User: The target is a DUF2786 domain-containing protein from Rhodobacterales, and the binder is a nanobody.

Target sequence: MPDEAKIAELSQAIATLGPKVDPSEARRAARIAVEYPRRLAMEYGVTDPPIIHNMKVNSGLRPRGLCWHWARDMAARLNQEDFQTLELHHSIANADTTFRIEHSSIVISAQGNNMYDGLILDPWRYGGALYWGAPLQDTSYKWRPRQEVWDYKRELRAGLNPAPL

Starting nanobody: EVQLVESGGGLVQPGGSLRLSCAASGRTDSILILGWFRQAPGKGRELVASIIVIDDSLYYPDSVEGRFTISRDNAKRMVYLQMNSLRAEDTAVYYCAADALTRGGGQKIYWGQGTQVTVSS

Folding the sequences together gives this model.
């Protein structure tokens, strides 16, 4: 699917996140979310599957490209737009799963809504080709708000036995 | 902690073959990705083979595709690199590496000491 078609589809999905979402903000967010990851992939030097690129980052062969790098850079770029009708959330999957890496991404929602009513914007999964969709419909990752994951980890460090995520 | 010890390096003629071995010990159940890197004199380090532990997916760069094969034996905690059709440009120190989960939820890469492979007439 050409990027302009992806931008149009995502723009419509973002615009329908709530009745007060400004369509011009939805269009700007969609364009950034589709186009900026492609620029990041070039800057990070992504030429491999994402997991292999992670090994290159961890070995010093590449400067950035772990999933949390993507999430941080995406959030920073989208926050520059100073959206009034949209809101960003940070989300984490696999924080309590053995044998899988922890995965970070951002969610965009209507202003005031929780992340479960928003859309995941995951640039890492396909190496700069954006994945987006409803968080609860993602069959690859069980997304949780980052604050819930951080609270869970804090309780573990304190020797508590928190409920699983 | 993961410890890695390579063996099998040496001198070989162009067109020849060599098999490198890597013995892994310590917290080996924390390993996510096993790999072989190499570093030629005056050059940067290069990833030449890797295997993703959860599903045994393999990765090779174009420079070695079809000539090098990574494999592992979980029972023996061994990783292997079979190198065929060797060329002078394959001359390098080869390192076994493991990218592993830490107890704090992060990741850390562990390295072996390296084994020299020299391809020369």
């Amino acid at each position: 699917m050409p990027d302009e078609a992806k931008i149009a589809e995502l723009s419509q999905a973002i615009a329908t996140l709530g009745p007060k979402v400004d369509p011009s903000e939805a269009r700007r967010a969609a364009r950034i979310a589709v186009e900026y990851p492609r620029r990041l992939a070039m800057e990070y030097g992504v030429t491999d599957p994402p997991i292999i690129h992670n090994m290159k980052v961890n070995s010093g062969l590449r400067p950035r490209g772990l999933c949390w790098h993507w999430a941080r850079d995406m959030a920073a770029r989208l926050n520059q737009e100073d959206f009034q009708t949209l809101e960003l959330h940070h989300s984490i999957a696999n924080a309590d799963t053995t044998f899988r890496i922890e995965h970070s991404s951002i969610v965009i929602s209507a202003q005031g809504n929780n992340m479960y009513d928003g859309l995941i914007l995951d640039p890492w999964r396909y190496g700069g080709a954006l994945y987006w969709g409803a968080p609860l419909q993602d069959t690859s990752y069980k997304w949780r708000p980052r604050q819930e994951v951080w609270d869970y980890k804090r309780e573990l460090r304190a020797g508590l036995n928190p409920a699983p995520l | 902690e993961v410890q890695l010890v390579e063996s099998g390096g040496g001198l070989v003629q162009p067109g020849g073959s060599l098999r490198l071995s890597c013995a892994a010990s310590g917290r080996t159940d924390s390993i996510l990705i096993l790999g072989w890197f190499r570093q030629a004199p005056g050059k940067g380090r290069e990833l030449v083979a890797s295997i993703i532990v959860i599903d045994d997916s393999l990765y090779y760069p174009d420079s070695v595709e079809g000539r090098f094969t990574i494999s592992r034996d979980n029972a023996k905690r061994m990783v292997y690199l079979q190198m065929n059709s060797l060329r002078a440009e394959d001359t390098a120190v080869y390192y076994c590496a493991a990218d592993a989960l830490t107890r704090g939820g992060g990741q850390k890469i562990y390295w072996g000491q390296g084994t020299q492979v020299t391809v020369s007439s």

How does the starting design sit on the target?

Reply: It covers a helical stretch and a nearby loop. On the helix, binder I33, F37, D99 and I109 surround target M55, and D99 hydrogen-bonds to target N58. Binder I52 and Y59 rest on target I52, with Y59 also hydrogen-bonding to target D48. At the loop, binder L32 and L101 meet target F99.

Residues are numbered sequentially along each chain, without an antibody numbering scheme. All structures here are predictions, and the binding outcomes are computed from them rather than measured.

User: What does I to L at position 52, in CDR2, do?

Reply: Computed binding goes down. Binder I52 lies against target I52, while the leucine variant cannot be placed reliably. The two side chains are the same size, so branching may matter here.

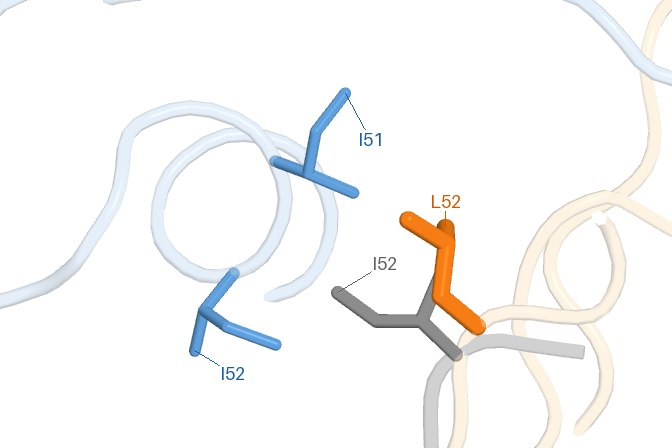
I to L at position 52 near target I51 and I52, with the old side chain gray, the new one orange and target residues blue. Dashes in these pictures mark polar contacts in a single prediction; the text goes by what most predictions agree on, which may be fewer bonds.

User: And G to Y at position 35, in CDR1?

Reply: This is predicted to weaken binding. The glycine only grazes target M55, and tyrosine yields no dependable pose. A large ring probably lacks room there.

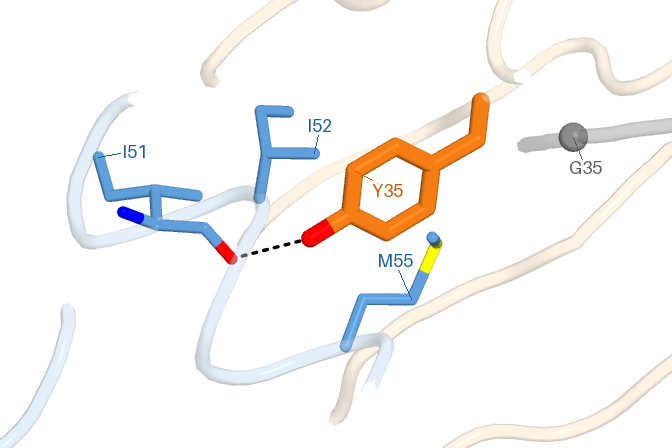
G to Y at position 35, with target I51, I52 and M55.

User: What about I to W at position 33?

Reply: Computed binding drops. This CDR1 isoleucine fits against target I51 and M55. The tryptophan variant's placement is uncertain, so crowding of the helix is only an inference.

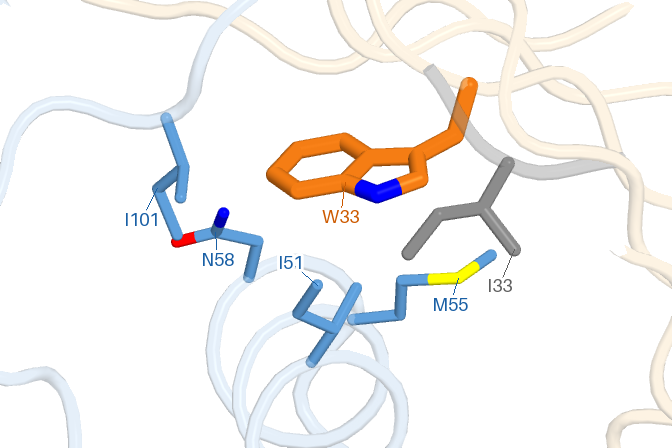
I to W at position 33, with target I51, M55, N58 and I101.

User: How does A to L at position 97, in CDR3, fare?

Reply: It is predicted to weaken binding. Alanine just reaches target M55, and leucine gives no trustworthy complex. The extra bulk may be hard to accommodate.

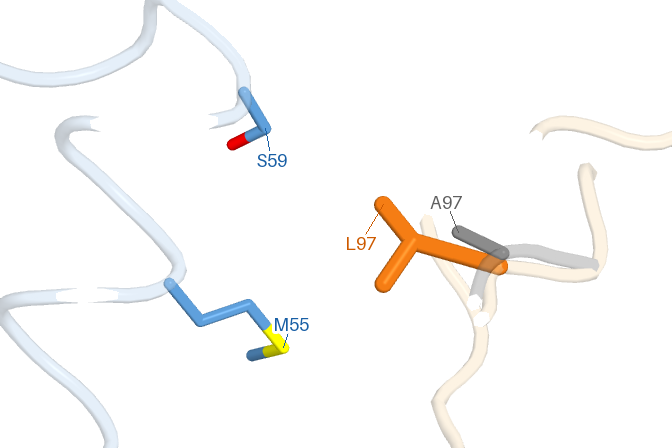
A to L at position 97, beside target M55 and S59.

User: And Y to L at position 59, in CDR2?

Reply: Computed binding goes down, so the starting design remains the best design so far. Tyrosine lies against target D48 and I52 and hydrogen-bonds to D48. Leucine cannot make that bond, a plausible cost, though the variant has no reliable pose.

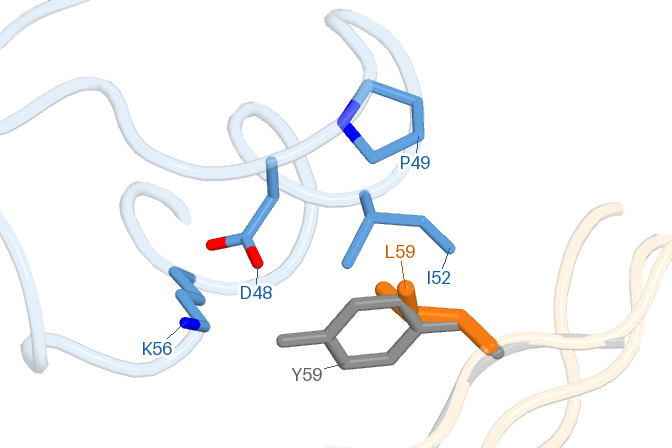
Y to L at position 59, laid onto the earlier design's pose, with target D48, P49, I52 and K56.

User: What happens with D to F at position 29, in CDR1?

Reply: Computed binding goes up, and F29 is carried forward. An aromatic ring replaces a negative charge, but both side chains only brush target F99, so the contacts do not explain the gain.

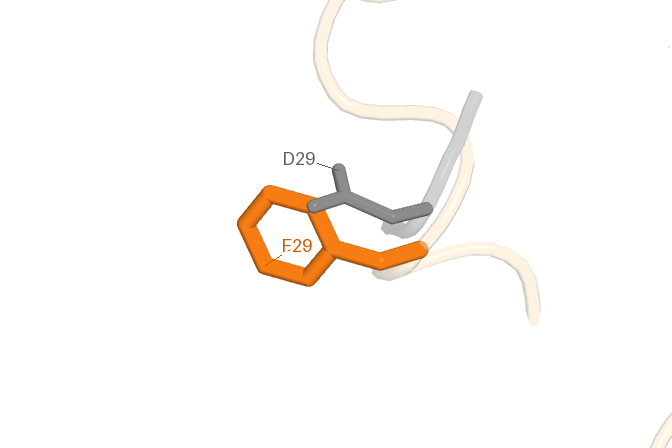
D to F at position 29, with no target residue close enough to be drawn.

User: On that background, what does L to Y at position 101 do?

Reply: It is predicted to strengthen binding and is kept. In CDR3, the leucine lies against target F99, R100 and I101. Tyrosine instead meets target I101 and E102 and hydrogen-bonds to the E102 backbone, suggesting that this loop rewards a hydrogen-bond donor. Meanwhile, binder L32 gains contact with target R100, and binder Q107 eases off target I101.

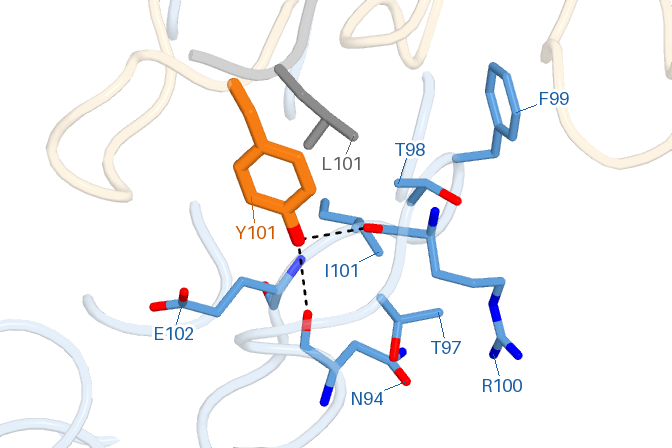
L to Y at position 101, with target residues including F99, R100, I101 and E102.

User: What about Q to E at position 107, also in CDR3?

Reply: Computed binding goes down sharply. Glutamine skims target N58 and I101, whereas glutamate hydrogen-bonds to N58, so the contacts alone do not explain the loss. A negative charge near target E102 may cost more than the bond returns.

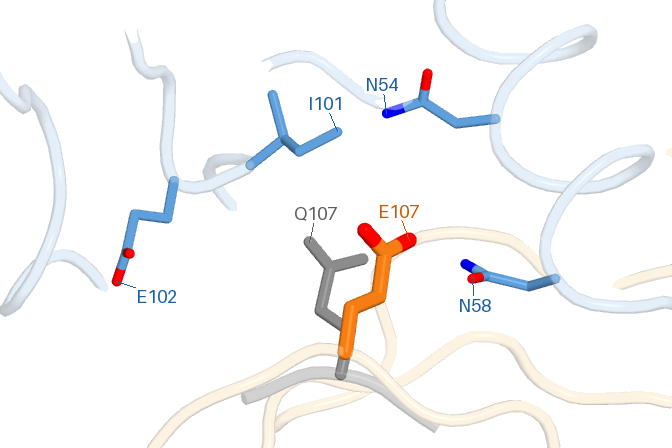
Q to E at position 107, with target N54, N58, I101 and E102.

User: Suppose one step combines V to I at position 53 with Y to K at position 101?

Reply: Computed binding goes up substantially, and both mutations enter the best design so far. Lysine keeps contact with target I101 and trades the bond to target E102 for hydrogen bonds to the backbone of target N94, T97 and R100. Its flexible chain and charged tip seem well suited to a cluster of carbonyl oxygens. In CDR2, I53 touches target F99 more lightly than valine does. The lysine is a tempting explanation, but neither mutation is tested alone.

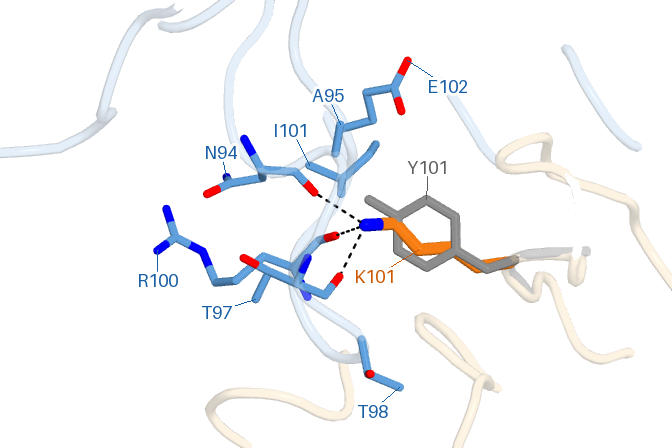
Y to K at position 101, with target residues including N94, T97, R100 and I101.

User: How about S to L at position 50 together with Y to K at position 59?

Reply: This CDR2 pair is predicted to weaken binding greatly. Leucine presses on target I52 and M55, which serine hardly reaches. Lysine forms a salt bridge with target D48 and still meets target I52, but tyrosine's ring is gone, as is the hydrogen bond it makes to target K56 in the best design so far.

Despite some new contacts from CDR3, binder L47 loses target K56, and binder L32 and I54 lose target R100. The nanobody may be sitting differently, and either mutation could be responsible.

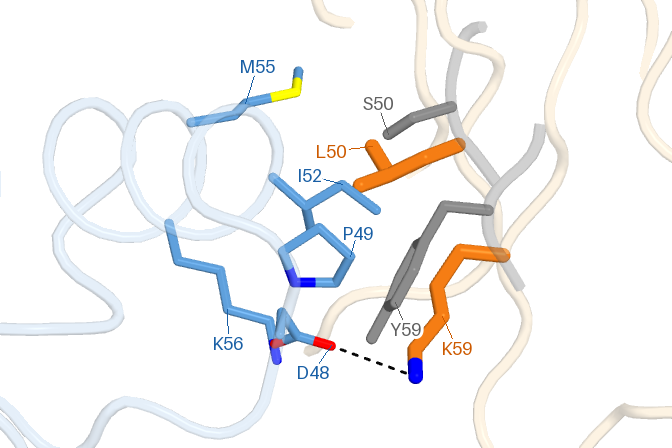
S to L at position 50 and Y to K at position 59, with target D48, P49, I52, M55 and K56.

User: And G to M at position 35 with A to Y at position 97?

Reply: Computed binding falls steeply. Both original residues lightly touch target M55. Methionine now lies against it and tyrosine reaches target S59, but binder I33, F37 and L47 lose their contacts with target I51, M55 and K56, respectively. The combined bulk may push the helix away, consistent with the earlier single mutations at these positions.

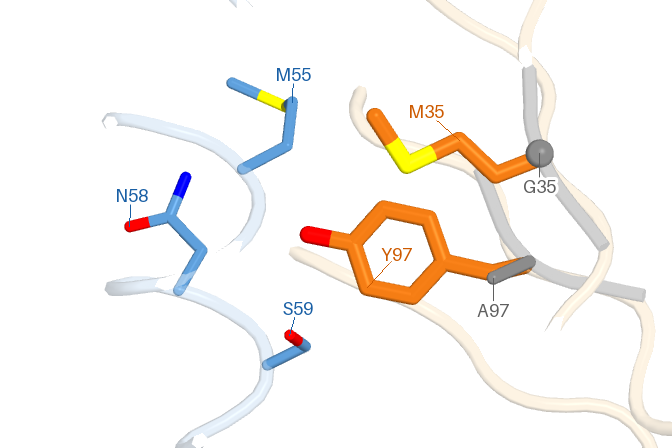
G to M at position 35 and A to Y at position 97, with target M55, N58 and S59.

User: What does I to S at position 52 do?

Reply: It is predicted to weaken binding markedly. Isoleucine now covers target I51 and I52, while small, polar serine scarcely reaches I51. Contacts with target R100, I101 and K153 are lost elsewhere too. Alongside the leucine result, this suggests a need for both hydrophobic bulk and a particular shape.

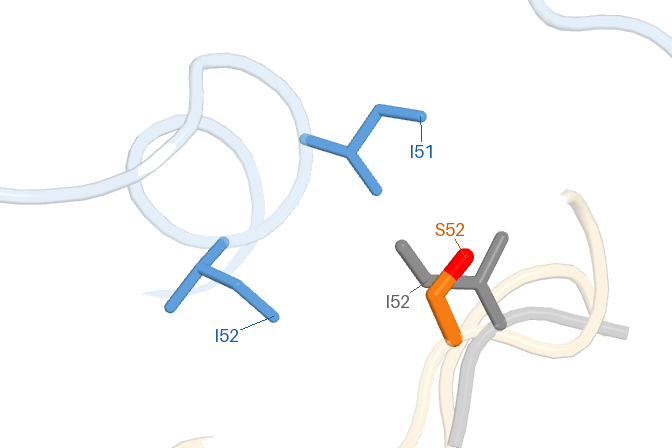
I to S at position 52, beside target I51 and I52.

User: What about G to T at position 35?

Reply: Computed binding is about the same, so glycine stays. Threonine makes fuller contact with target M55, binder R45 gains a hydrogen bond to the target S59 backbone, and binder Y59 reaches target P49. However, packing is lost between binder I52 and target I52, and between binder D99 and target N58. These changes may cancel out.

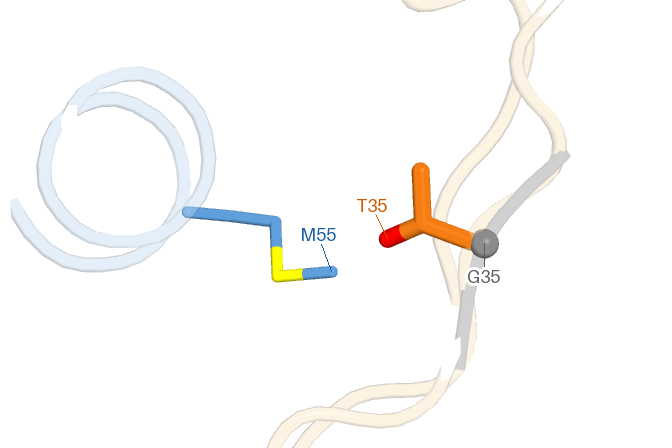
G to T at position 35, beside target M55.

User: And D to V at position 99, in CDR3?

Reply: Computed binding goes far down. Aspartate sits against target M55 and N58 and hydrogen-bonds to N58, while the valine variant has no convincing placement. Valine's side chain cannot form that bond, which may be an important anchor.

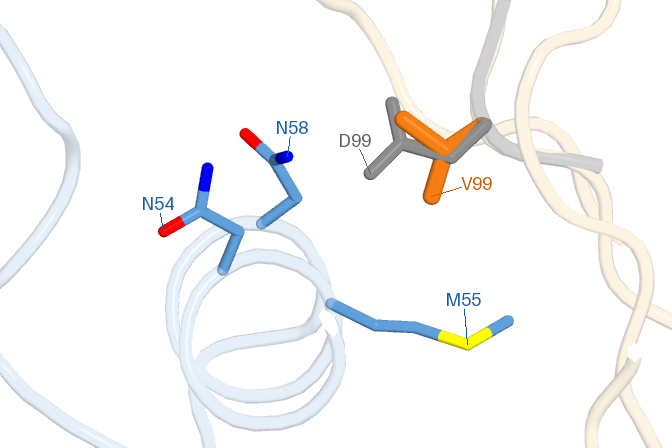
D to V at position 99, with target N54, M55 and N58.

User: How does S to G at position 30 fare?

Reply: Predicted binding is essentially unchanged, and serine is retained. Neither residue makes a lasting target contact from this CDR1 position. Binder Y59 picks up target P49, without evident benefit.

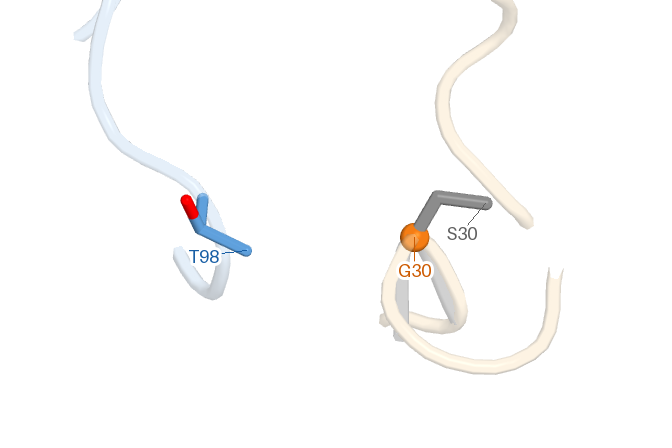
S to G at position 30, with target T98.

User: What about I to V at position 33?

Reply: Computed binding holds level, and the mutation is not kept. Valine preserves the contacts with target I51 and M55, so a compact branched side chain seems sufficient. Elsewhere, a backbone hydrogen bond to target K153 passes from binder G105 to G104, and binder K101 loses its packing against target I101.

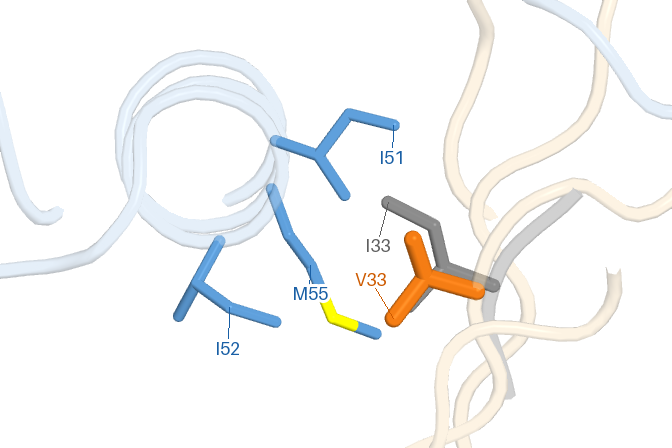
I to V at position 33, with target I51, I52 and M55.

User: And I to M at position 54, in CDR2?

Reply: There is little change in computed binding, so isoleucine remains. Both side chains lean on target R100, apparently offering it similar nonpolar surface.

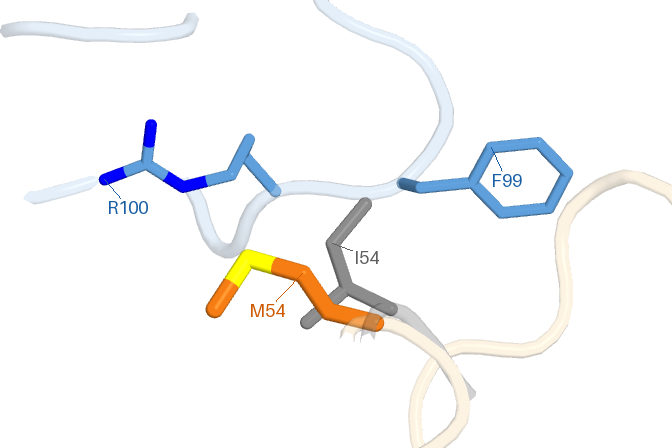
I to M at position 54, beside target F99 and R100.

User: What does G to A at position 104, in CDR3, do?

Reply: It leaves computed binding about where it is, and glycine stays. The glycine backbone hydrogen-bonds to target R157, whereas alanine only brushes target K153. Binder I54 and Y59 gain contacts with target F99 and P49, respectively, which may compensate.

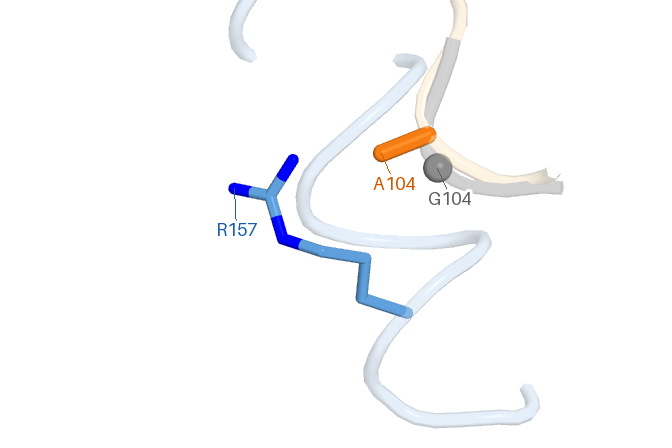
G to A at position 104, with target R157.

User: Which design comes out best overall?

Reply: It is the one with D to F at position 29, V to I at position 53 and L to K at position 101, reached by way of tyrosine. Its computed binding is far above that of the starting design, and its interface is predicted with confidence.

Final nanobody: EVQLVESGGGLVQPGGSLRLSCAASGRTFSILILGWFRQAPGKGRELVASIIIIDDSLYYPDSVEGRFTISRDNAKRMVYLQMNSLRAEDTAVYYCAADAKTRGGGQKIYWGQGTQVTVSS

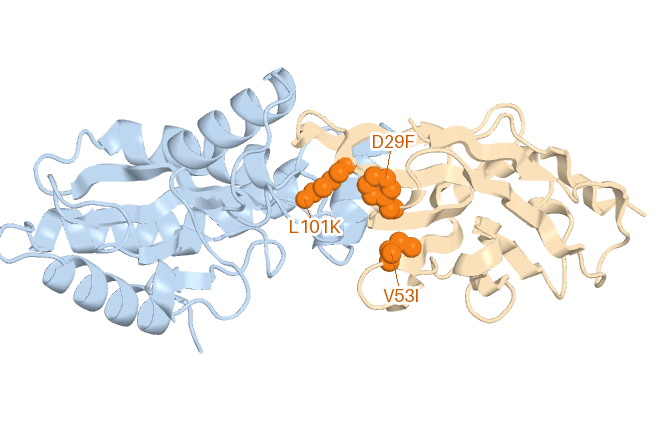
The whole final complex, with the target pale blue, the binder pale orange and the side chains that differ from the start as orange spheres.

User: What does this target want from a binder?

Reply: The predictions favor a close hydrophobic fit around target I51, I52 and M55. On the binder, that means isoleucine at 52 and isoleucine or valine at 33. Binder F37, L47, I109 and W111 also line the helix, though no mutation tests them. Polar anchors appear to complete the fit: aspartate at 99 for target N58, and tyrosine at 59 for target D48 and K56.

At the target loop, the predictions favor a donor at binder position 101 that reaches the backbone, with lysine doing best when paired with I53. Binder L32 and either isoleucine or methionine at 54 rest on target R100. Binder F29 is favored too, for reasons the contacts leave open.

They disfavor tryptophan at 33, bulky residues at 35 and 97, glutamate at 107, and the replacements tried at 52, 59 and 99. A new hydrogen bond or salt bridge can accompany much weaker predicted binding, so weigh each added contact against the charge it introduces and the packing it disturbs.